An antibody Fv against a Streptomyces HicA family toxin

The target is a HicA family toxin from an addiction module of an unclassified Streptomyces, and the sequence may be just one domain of it. The site combines a lysine-rich helix with neighbouring strands, loops and an acidic helical stretch.

Target: MARRGTAVAGSGGNSKLGTNKETEALAKIARKQGWTVEVTGGNHLKWTPPPLDKPKKDWTDEDREKQIPEICGLTPVSVAFVKLKNRLVKKGLNPKR

Starting design: VH: QVQLQESGPGLVAPSQSLSITCTVSGFSLSSYDVNWVRQPPGKGLEWLGMILLLGEKVYNSALKSRLSISKDNSKSQVFLKMNSLHTDDTARYYCARDLSTAFGYWGQGTTVTVSS VL: DIVLTQSPASLSASVGETVTITCRASGNVDMSVAWYQQKQGKSPQLLVYYANELLDGVPSRFSGSGSGTQYSLKINSLQPDDFGSYYCQHDDEGTTFGGGTKLEIK

The predicted pose of the binder on its target:
């Protein structure tokens, strides 16, 4: 495997991503809610929603849309961080502990 | 079903301001981001900016000094304003709703011609 | 800022042929690439997101691939309905489009 961070990389909730304080805190919140957050190749983060509690054959179009992972640069700041957070909230993340 | 529709002035004189309204249906502006994209005749797509679901704005850095994006969630409307128009601003203007990092839904676009 | 360079700028192909359109990023975009089709006089339509995820309802003869800085859209068994322009897109802090590829069907 040539890259760090794969779809199957660590379910470990506490591993550091190597990013800024705000993003590390958001990742901790997301992992507690069943999200996978991992570093991918090219210095990006991949935020995968928790699996739905129903089989894919029963997914609505909205379910499918909301299961698409979010991608951001490794160290989102300012507007990039707000954009990331809003997208995660849209997919069910509760950003308050 | 998701729909977006742009409404603009058609013809505008140079040095004046452009105002375009994007009216949306089938989704809430409190839940999705809306992007503005333009396309000059015979040319490619140029992203202008966006307004995030909570109201934060992002602009194309080359155009930022002339652009303003706003919205009214209760009216399901997003507004684009561009000041100090040039003939180069002649284009078809689109609004689009996000789908992850892409734009999953587009309006039909409205053509704006900047000419004396 | 990421710059996307599409090639070719234009091409002609016959119905039934397979074509490949490429998108090169100036830096690693790590699968954050989307592809759009735009028929003349119409709005762009999303085909592929996240480099290789086909949007529901798009014919399976379309496929996306690539990694790092190099991405491709492949169209198998061209149909008359496939002519038009194709754009790649990358989203990060803002959004960037490629310059486009015009596909003409002979």
């Amino acid at each position: 495997m040539a890259r760090r961070g794969t779809a199957v990389a660590g379910s470990g909730g506490n591993s550091k991503l190597g990013t800024n304080k705000e993003t590390e805190a958001l990742a901790k919140i997301a992992r507690k809610q069943g999200w996978t957050v991992e570093v991918t190749g090219g210095n990006h983060l991949k935020w995968t929603p928790p699996p739905l509690d129903k089989p894919k054959k029963d997914w609505t179009d909205e379910d499918r849309e909301k299961q698409i992972p979010e991608i951001c640069g490794l160290t989102p700041v300012s507007v990039a961080f707000v954009k990331l957070k809003n997208r995660l909230v849209k997919k069910g993340l509760n950003p308050k502990r | 079903q998701v729909q977006l529709q742009e409404s603009g002035p058609g013809l505008v004189a140079p040095s004046q301001s452009l105002s375009i309204t994007c009216t949306v249906s089938g989704f809430s502006l409190s839940s999705y981001d809306v992007n503005w994209v333009r396309q000059p005749p015979g040319k490619g797509l140029e992203w202008l900016g966006m307004i995030l679901l909570l109201g934060e704005k992002v602009y194309n850095s080359a155009l930022k000094s002339r652009l303003s994006i706003s919205k009214d969630n209760s009216k399901s409307q997003v507004f684009l304003k561009m000041n100090s128009l040039h003939t180069d601003d002649t284009a078809r203007y689109y609004c689009a709703r996000d789908l992850s990092t892409a734009f999953g839904y587009w309006g039909q676009g409205t053509t704006v011609t900047v000419s004396s | 800022d990421i710059v996307l360079t599409q090639s070719p700028a234009s091409l002609s192909a016959s119905v039934g042929e397979t074509v490949t359109i490429t998108c090169r990023a100036s830096g690693n975009v790590d699968m954050s690439v989307a592809w759009y089709q735009q028929k003349q006089g119409k709005s762009p339509q999303l085909l592929v997101y996240y480099a290789n995820e086909l949007l529901d309802g798009v014919p399976s003869r379309f496929s996306g691939s690539g990694s790092g800085t190099q991405y491709s859209l492949k169209i198998n068994s061209l149909q008359p309905d496939d002519f038009g322009s194709y754009y790649c897109q990358h989203d990060d802090e803002g959004t960037t489009f490629g310059g486009g590829t015009k596909l003409e069907i002979k």

Residues are numbered sequentially along each chain. Binder residues carry VH or VL, and unprefixed ones are the target's. All structures and changes in binding come from computation, with nothing measured at the bench.

At the start, CDR-H2 lies along V79, V82, K83 and N86. In CDR-H3, VH R97 pairs with E65 and VH D98 with K90. CDR-L3 meets K83, while VL Y49 and VL Y50 rest against I68 and I71. Each variant is built on and compared with the reference, the best design so far.

We begin with VH L54→P and VH L99→G. The first leucine grazes N86, and the second, in CDR-H3, lies against E65. The variant comes out far behind in the prediction. The model cannot place it reliably, so there are no new contacts to read. Proline restricts a backbone and glycine loosens it, and either could disturb a loop.

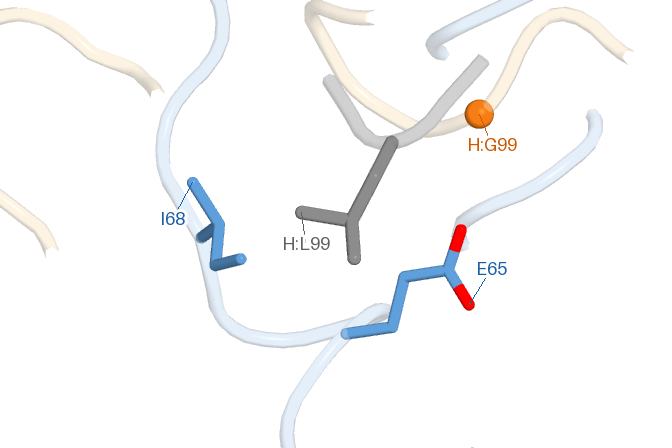
VH L99→G near E65 and I68, with the old side chain gray, the new one orange and target residues blue. In every panel, a dashed line is a polar contact in that particular model; the text follows the consensus of the predictions, so the two can differ.

VH L99→A alone shortens that same leucine beside E65. This is a much poorer predicted binder, again without a dependable pose. With just one change, we can infer that a methyl group does not replace the leucine's bulk.

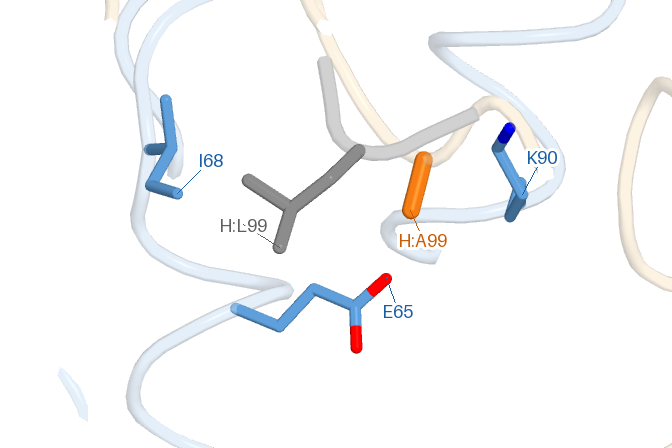
VH L99→A laid onto the earlier design's pose, with E65, I68 and K90.

Next, VH L54→I and VH L99→P alter the leucines by N86 and E65. Predicted binding drops sharply, and the placement is uncertain. Losing VH L99 may be explanation enough, though the two changes are not separated.

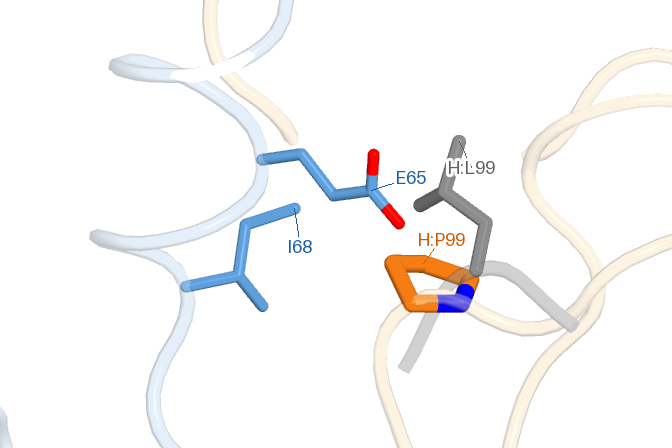
VH L99→P with E65 and I68.

VH L52→N replaces a CDR-H2 leucine that leans on V82 and K83, while VL Y50→E replaces the CDR-L2 tyrosine against I71. The prediction puts the pair far behind and settles on no clear arrangement. Both changes put smaller polar groups against hydrophobic surface, so either could be costly.

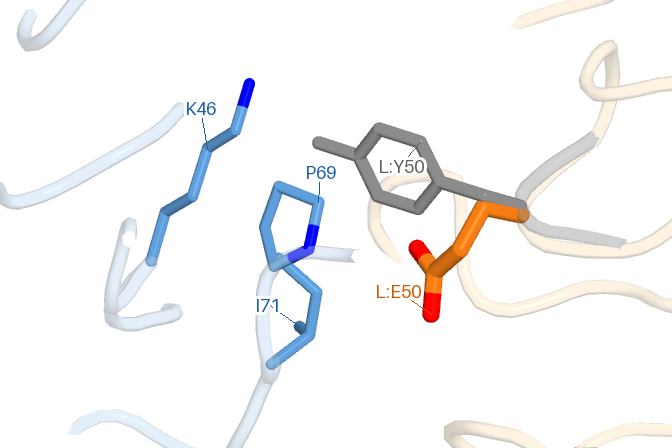
VL Y50→E laid onto the earlier design's pose, with K46, P69 and I71.

VH T101→D changes a CDR-H3 threonine in light contact with E70, I71 and R87. The result is a poorer predicted binder, with no trustworthy pose. An aspartate might have paired with R87, but repulsion from E70 or the cost of burying a charge may outweigh that.

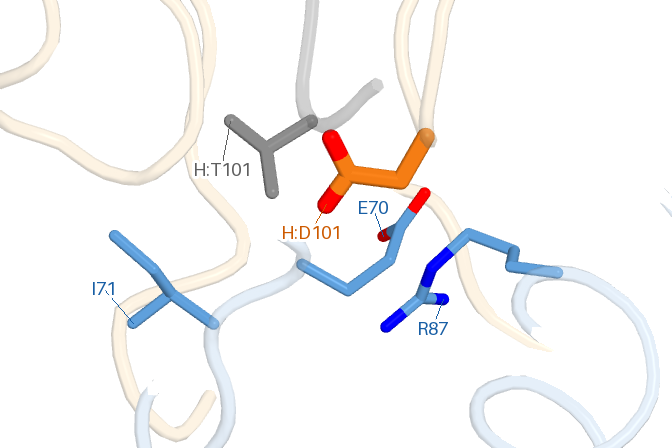
VH T101→D with E70, I71 and R87.

Now take VH L52→R with VL Y50→L, at the contacts with V82 and K83 and with I71. This variant falls a long way behind in the prediction, and its position is unresolved. Arginine beside K83 may be repelled, and leucine lacks the tyrosine's ring and hydroxyl, but we cannot divide the blame.

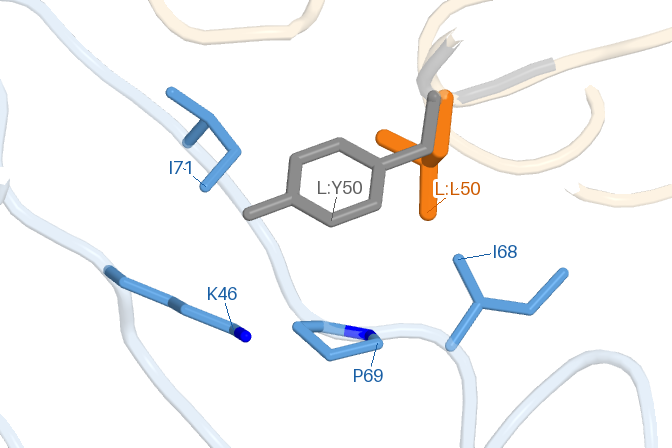
VL Y50→L laid onto the earlier design's pose, with K46, I68, P69 and I71.

VH S31→T changes a CDR-H1 serine that brushes K90. With it comes VL D30→G, removing a CDR-L1 aspartate that hydrogen bonds to T40 and rests on H44. The variant comes out far ahead in the prediction, and both changes enter the reference. The threonine still only brushes K90, the glycine sits lightly by H44 and I71, and VL E93 loses its hold on A80. These contacts do not explain the gain. Glycine may let the loop settle more comfortably, but neither change is tested alone.

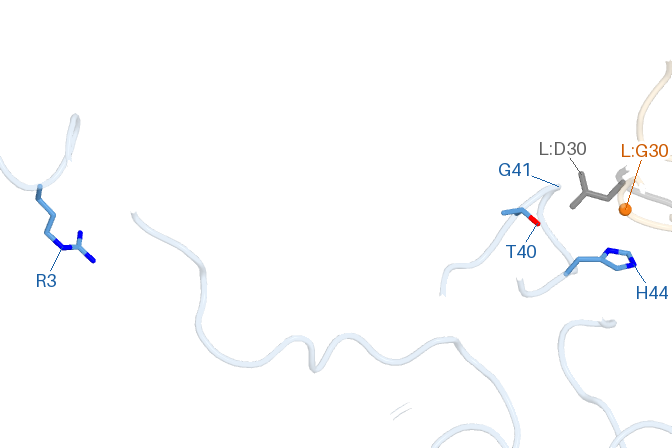
VL D30→G with R3, T40, G41 and H44.

VL M31→I changes the next residue in CDR-L1, a methionine with no consistent target contact. This is a better predicted binder, and it becomes the reference. The isoleucine sits against I71. Across the interface, VH L52 and VH L54 now close against N86, with VH L54 adding a backbone hydrogen bond. A branched, less flexible side chain probably suits the hydrophobic I71 and helps seat the whole Fv.

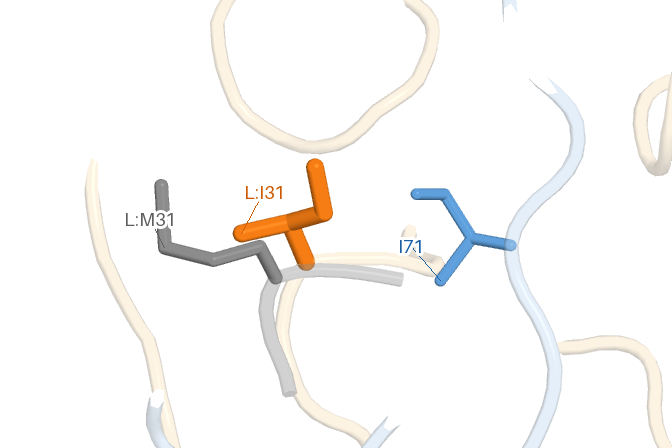
VL M31→I with I71.

In CDR-L3 we have VL D92→L and VL E93→S. Both original residues make backbone hydrogen bonds to K83, and the glutamate also lies against V79. The pair comes out behind in the prediction. Leucine reaches C72, but serine only skims V79, A80 and K83, the hydrogen bonds are gone, and VH L52 leaves V82. Removing acidic residues near K83 plausibly costs more than the new contact returns.

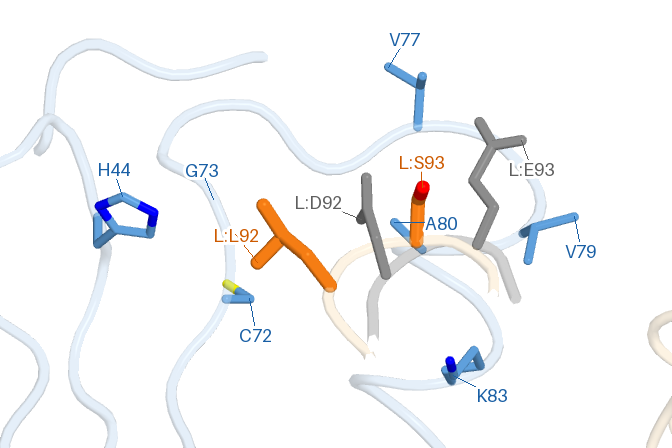
VL D92→L and VL E93→S with H44, C72, G73, V77, V79, A80 and K83.

VH L53→E replaces a CDR-H2 leucine now touching N86 and K90, and VH L99→N replaces the leucine at E65. Together they make a far poorer predicted binder that cannot be positioned with confidence. Both exchange a hydrophobic side chain for a polar one, and this variant cannot tell us which matters more.

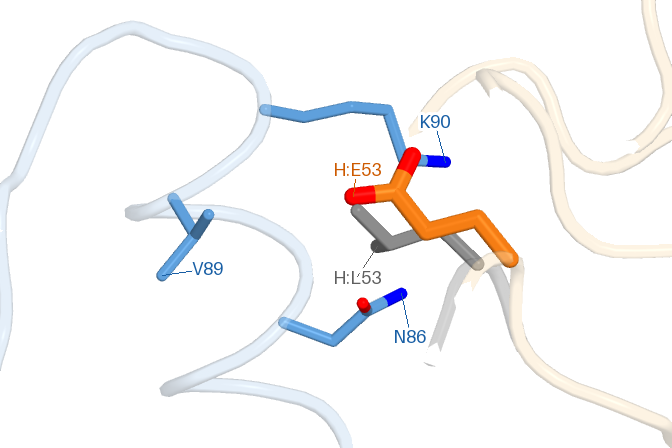
VH L53→E with N86, V89 and K90.

VH L99→N appears again, with VH E56→A, which trims a CDR-H2 glutamate resting on V82. Here the modelled binding is much weaker. Alanine makes no lasting contact, and asparagine hardly reaches E65. VH D98 gains a salt bridge to R87 and VH S100 also meets R87, but VH L52 and VH L54 release N86. The Fv seems to shift at the expense of CDR-H2.

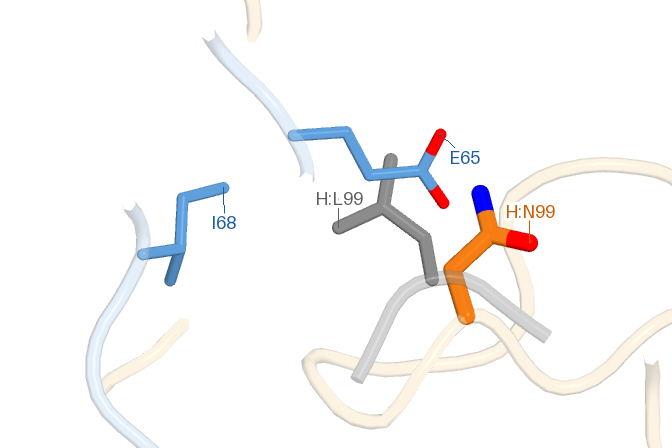
VH L99→N with E65 and I68.

VH S100→R enlarges a CDR-H3 serine that hydrogen bonds to E70 and K91. In the prediction it trails the reference by a wide margin. The arginine forms a salt bridge with E65 and lies along I68, while VL Y50 gains a hydrogen bond to E70 and loses P69. The likely problem is a long side chain pushed out of a space suited to a small one, which the new salt bridge does not make up for.

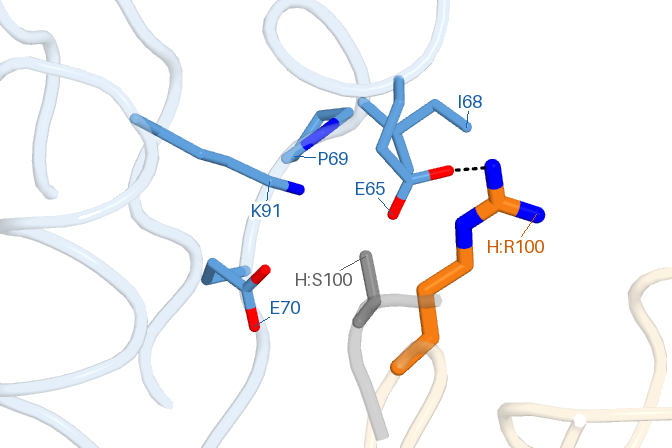
VH S100→R with E65, I68, P69, E70 and K91.

Next come VH M50→W and VL Y50→R. The methionine touches K83. The tyrosine by now covers I68, P69 and I71 and hydrogen bonds to the backbone of the latter two. The variant is a much poorer predicted binder. Tryptophan keeps the K83 contact, but arginine retains only the side-chain contact with I71. CDR-H1 finds new contacts with E65, N86 and K90, while VH Y32 loses K90, VH L52 loses K83 and VH L53 loses N86. Either the missing tyrosine or the bulky tryptophan could drive this rearrangement.

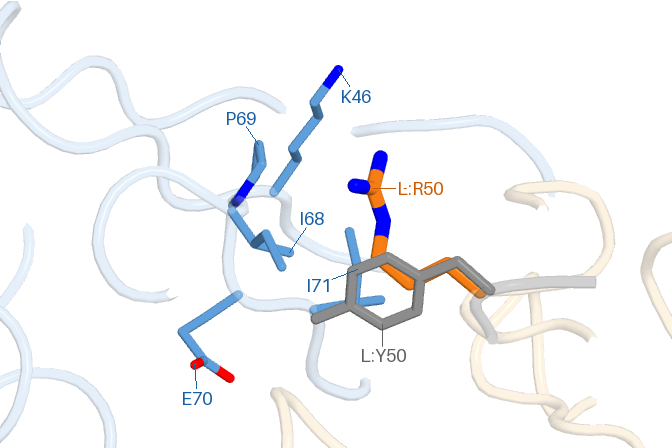
VL Y50→R with K46, I68, P69, E70 and I71.

VH T101→Q changes the threonine, now resting on R87, and VL V29→G removes a valine that grazes H44. The prediction is about level, so the reference stays. Glutamine keeps R87 and hydrogen bonds to the I71 backbone, and glycine remains near H44. Meanwhile VH L52 loses V82 and VH S100 loses its bond to E70, so gains and losses may cancel.

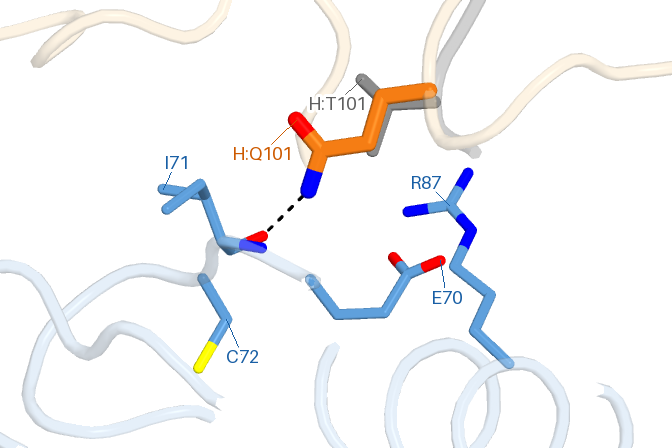
VH T101→Q with E70, I71, C72 and R87.

VH S100→T adds a methyl group to the serine bonded to E70 and K91. Predicted binding is essentially unchanged, and serine is retained. Threonine trades those hydrogen bonds for contact with I68. Set beside the arginine result, this suggests that small size matters more here than those particular bonds.

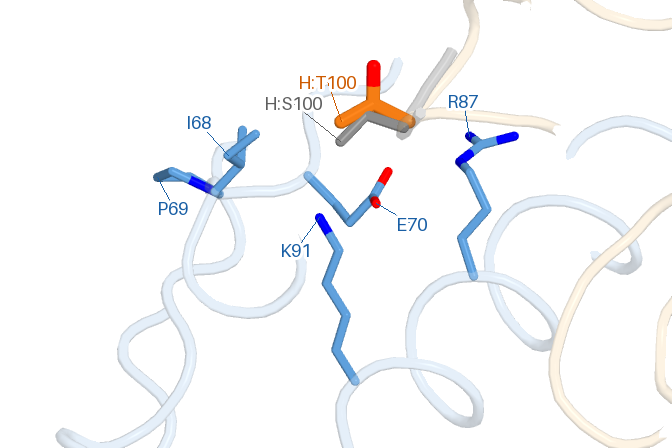
VH S100→T with I68, P69, E70, R87 and K91.

Now VH L99→N stands alone, replacing the leucine against E65. It comes out behind in the prediction. Asparagine scarcely meets E65, and although VH D98 gains R87, VH L52 loses V82 and N86 and VH L54 loses its hydrogen bond. The leucine therefore appears to help position the neighbouring loop too. The drop is smaller than in either pairing with this change, which suggests that VH E56→A and VH L53→E each added a cost.

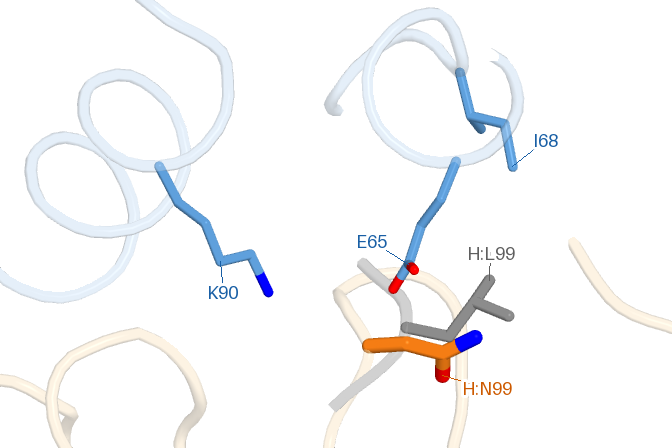
VH L99→N with E65, I68 and K90.

VH D98→W removes the aspartate paired with K90, and VL G30→L puts a side chain on the glycine near H44. The computed result is far behind the reference. Tryptophan lies against R87 and the leucine makes a backbone hydrogen bond to H44, but the salt bridge is gone, VH L52 leaves K83 and VH L54 leaves N86. Lost charge pairing and added bulk are both plausible causes.

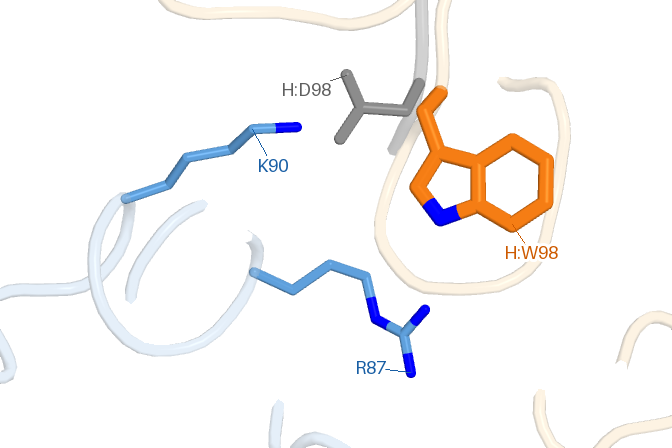
VH D98→W with R87 and K90.

VH L53→E, on its own, replaces the leucine touching N86 and K90. It is a far poorer predicted binder. The glutamate keeps N86 but forms no salt bridge with K90. VH T31 moves against K90, while VH L54 loses N86 and VH T101 loses R87. This position seems to need hydrophobic contact with the lysine's carbon chain more than an opposite charge.

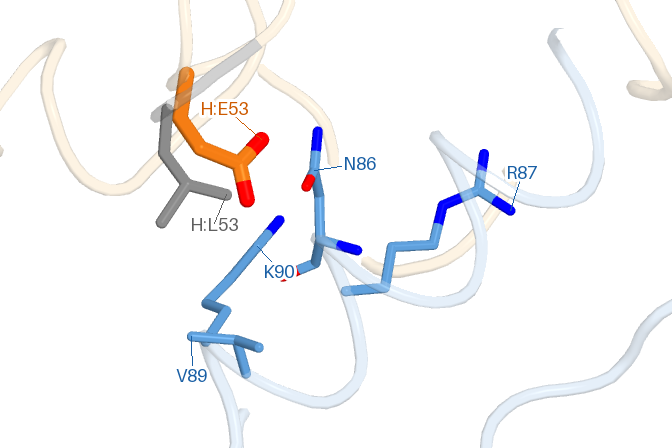
VH L53→E with N86, R87, V89 and K90.

The best design overall carries VH S31→T, VL D30→G and VL M31→I. It is a far better predicted binder than the start, and its interface is modelled with confidence.

Final design: VH: QVQLQESGPGLVAPSQSLSITCTVSGFSLSTYDVNWVRQPPGKGLEWLGMILLLGEKVYNSALKSRLSISKDNSKSQVFLKMNSLHTDDTARYYCARDLSTAFGYWGQGTTVTVSS VL: DIVLTQSPASLSASVGETVTITCRASGNVGISVAWYQQKQGKSPQLLVYYANELLDGVPSRFSGSGSGTQYSLKINSLQPDDFGSYYCQHDDEGTTFGGGTKLEIK

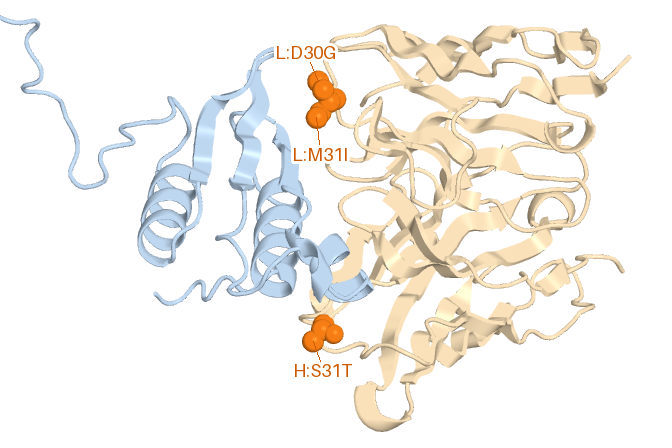
The final complex, with the target pale blue, the binder pale orange and side chains that differ from the start as orange spheres.

So what does this target want? The predictions favor hydrophobic cover along the helix from V79 to K90, supplied by VH L52, VH L53 and their neighbours, with VH L99 against E65. Around I68, P69 and I71, they favor isoleucine at VL 31 and appear to favor tyrosine at VL 50, although that tyrosine was only changed in pairs. Threonine at VH 31 and glycine at VL 30 are favored as a combination.

Charged partners accompany these contacts in the best model: VH R97 for E65, VH D33 and VH D98 for K90, and the acidic CDR-L3 for K83. VH 100 does best with a small serine or threonine, and VH 101 with a neutral polar side chain.

The predictions argue against shrinking VH L99 or making it polar, placing arginine at VH 100, and putting an acid at VH 53 or VH 101. A nearby opposite charge is not reason enough for a change, and the designs that fare best in the model keep CDR-H2 seated against the helix.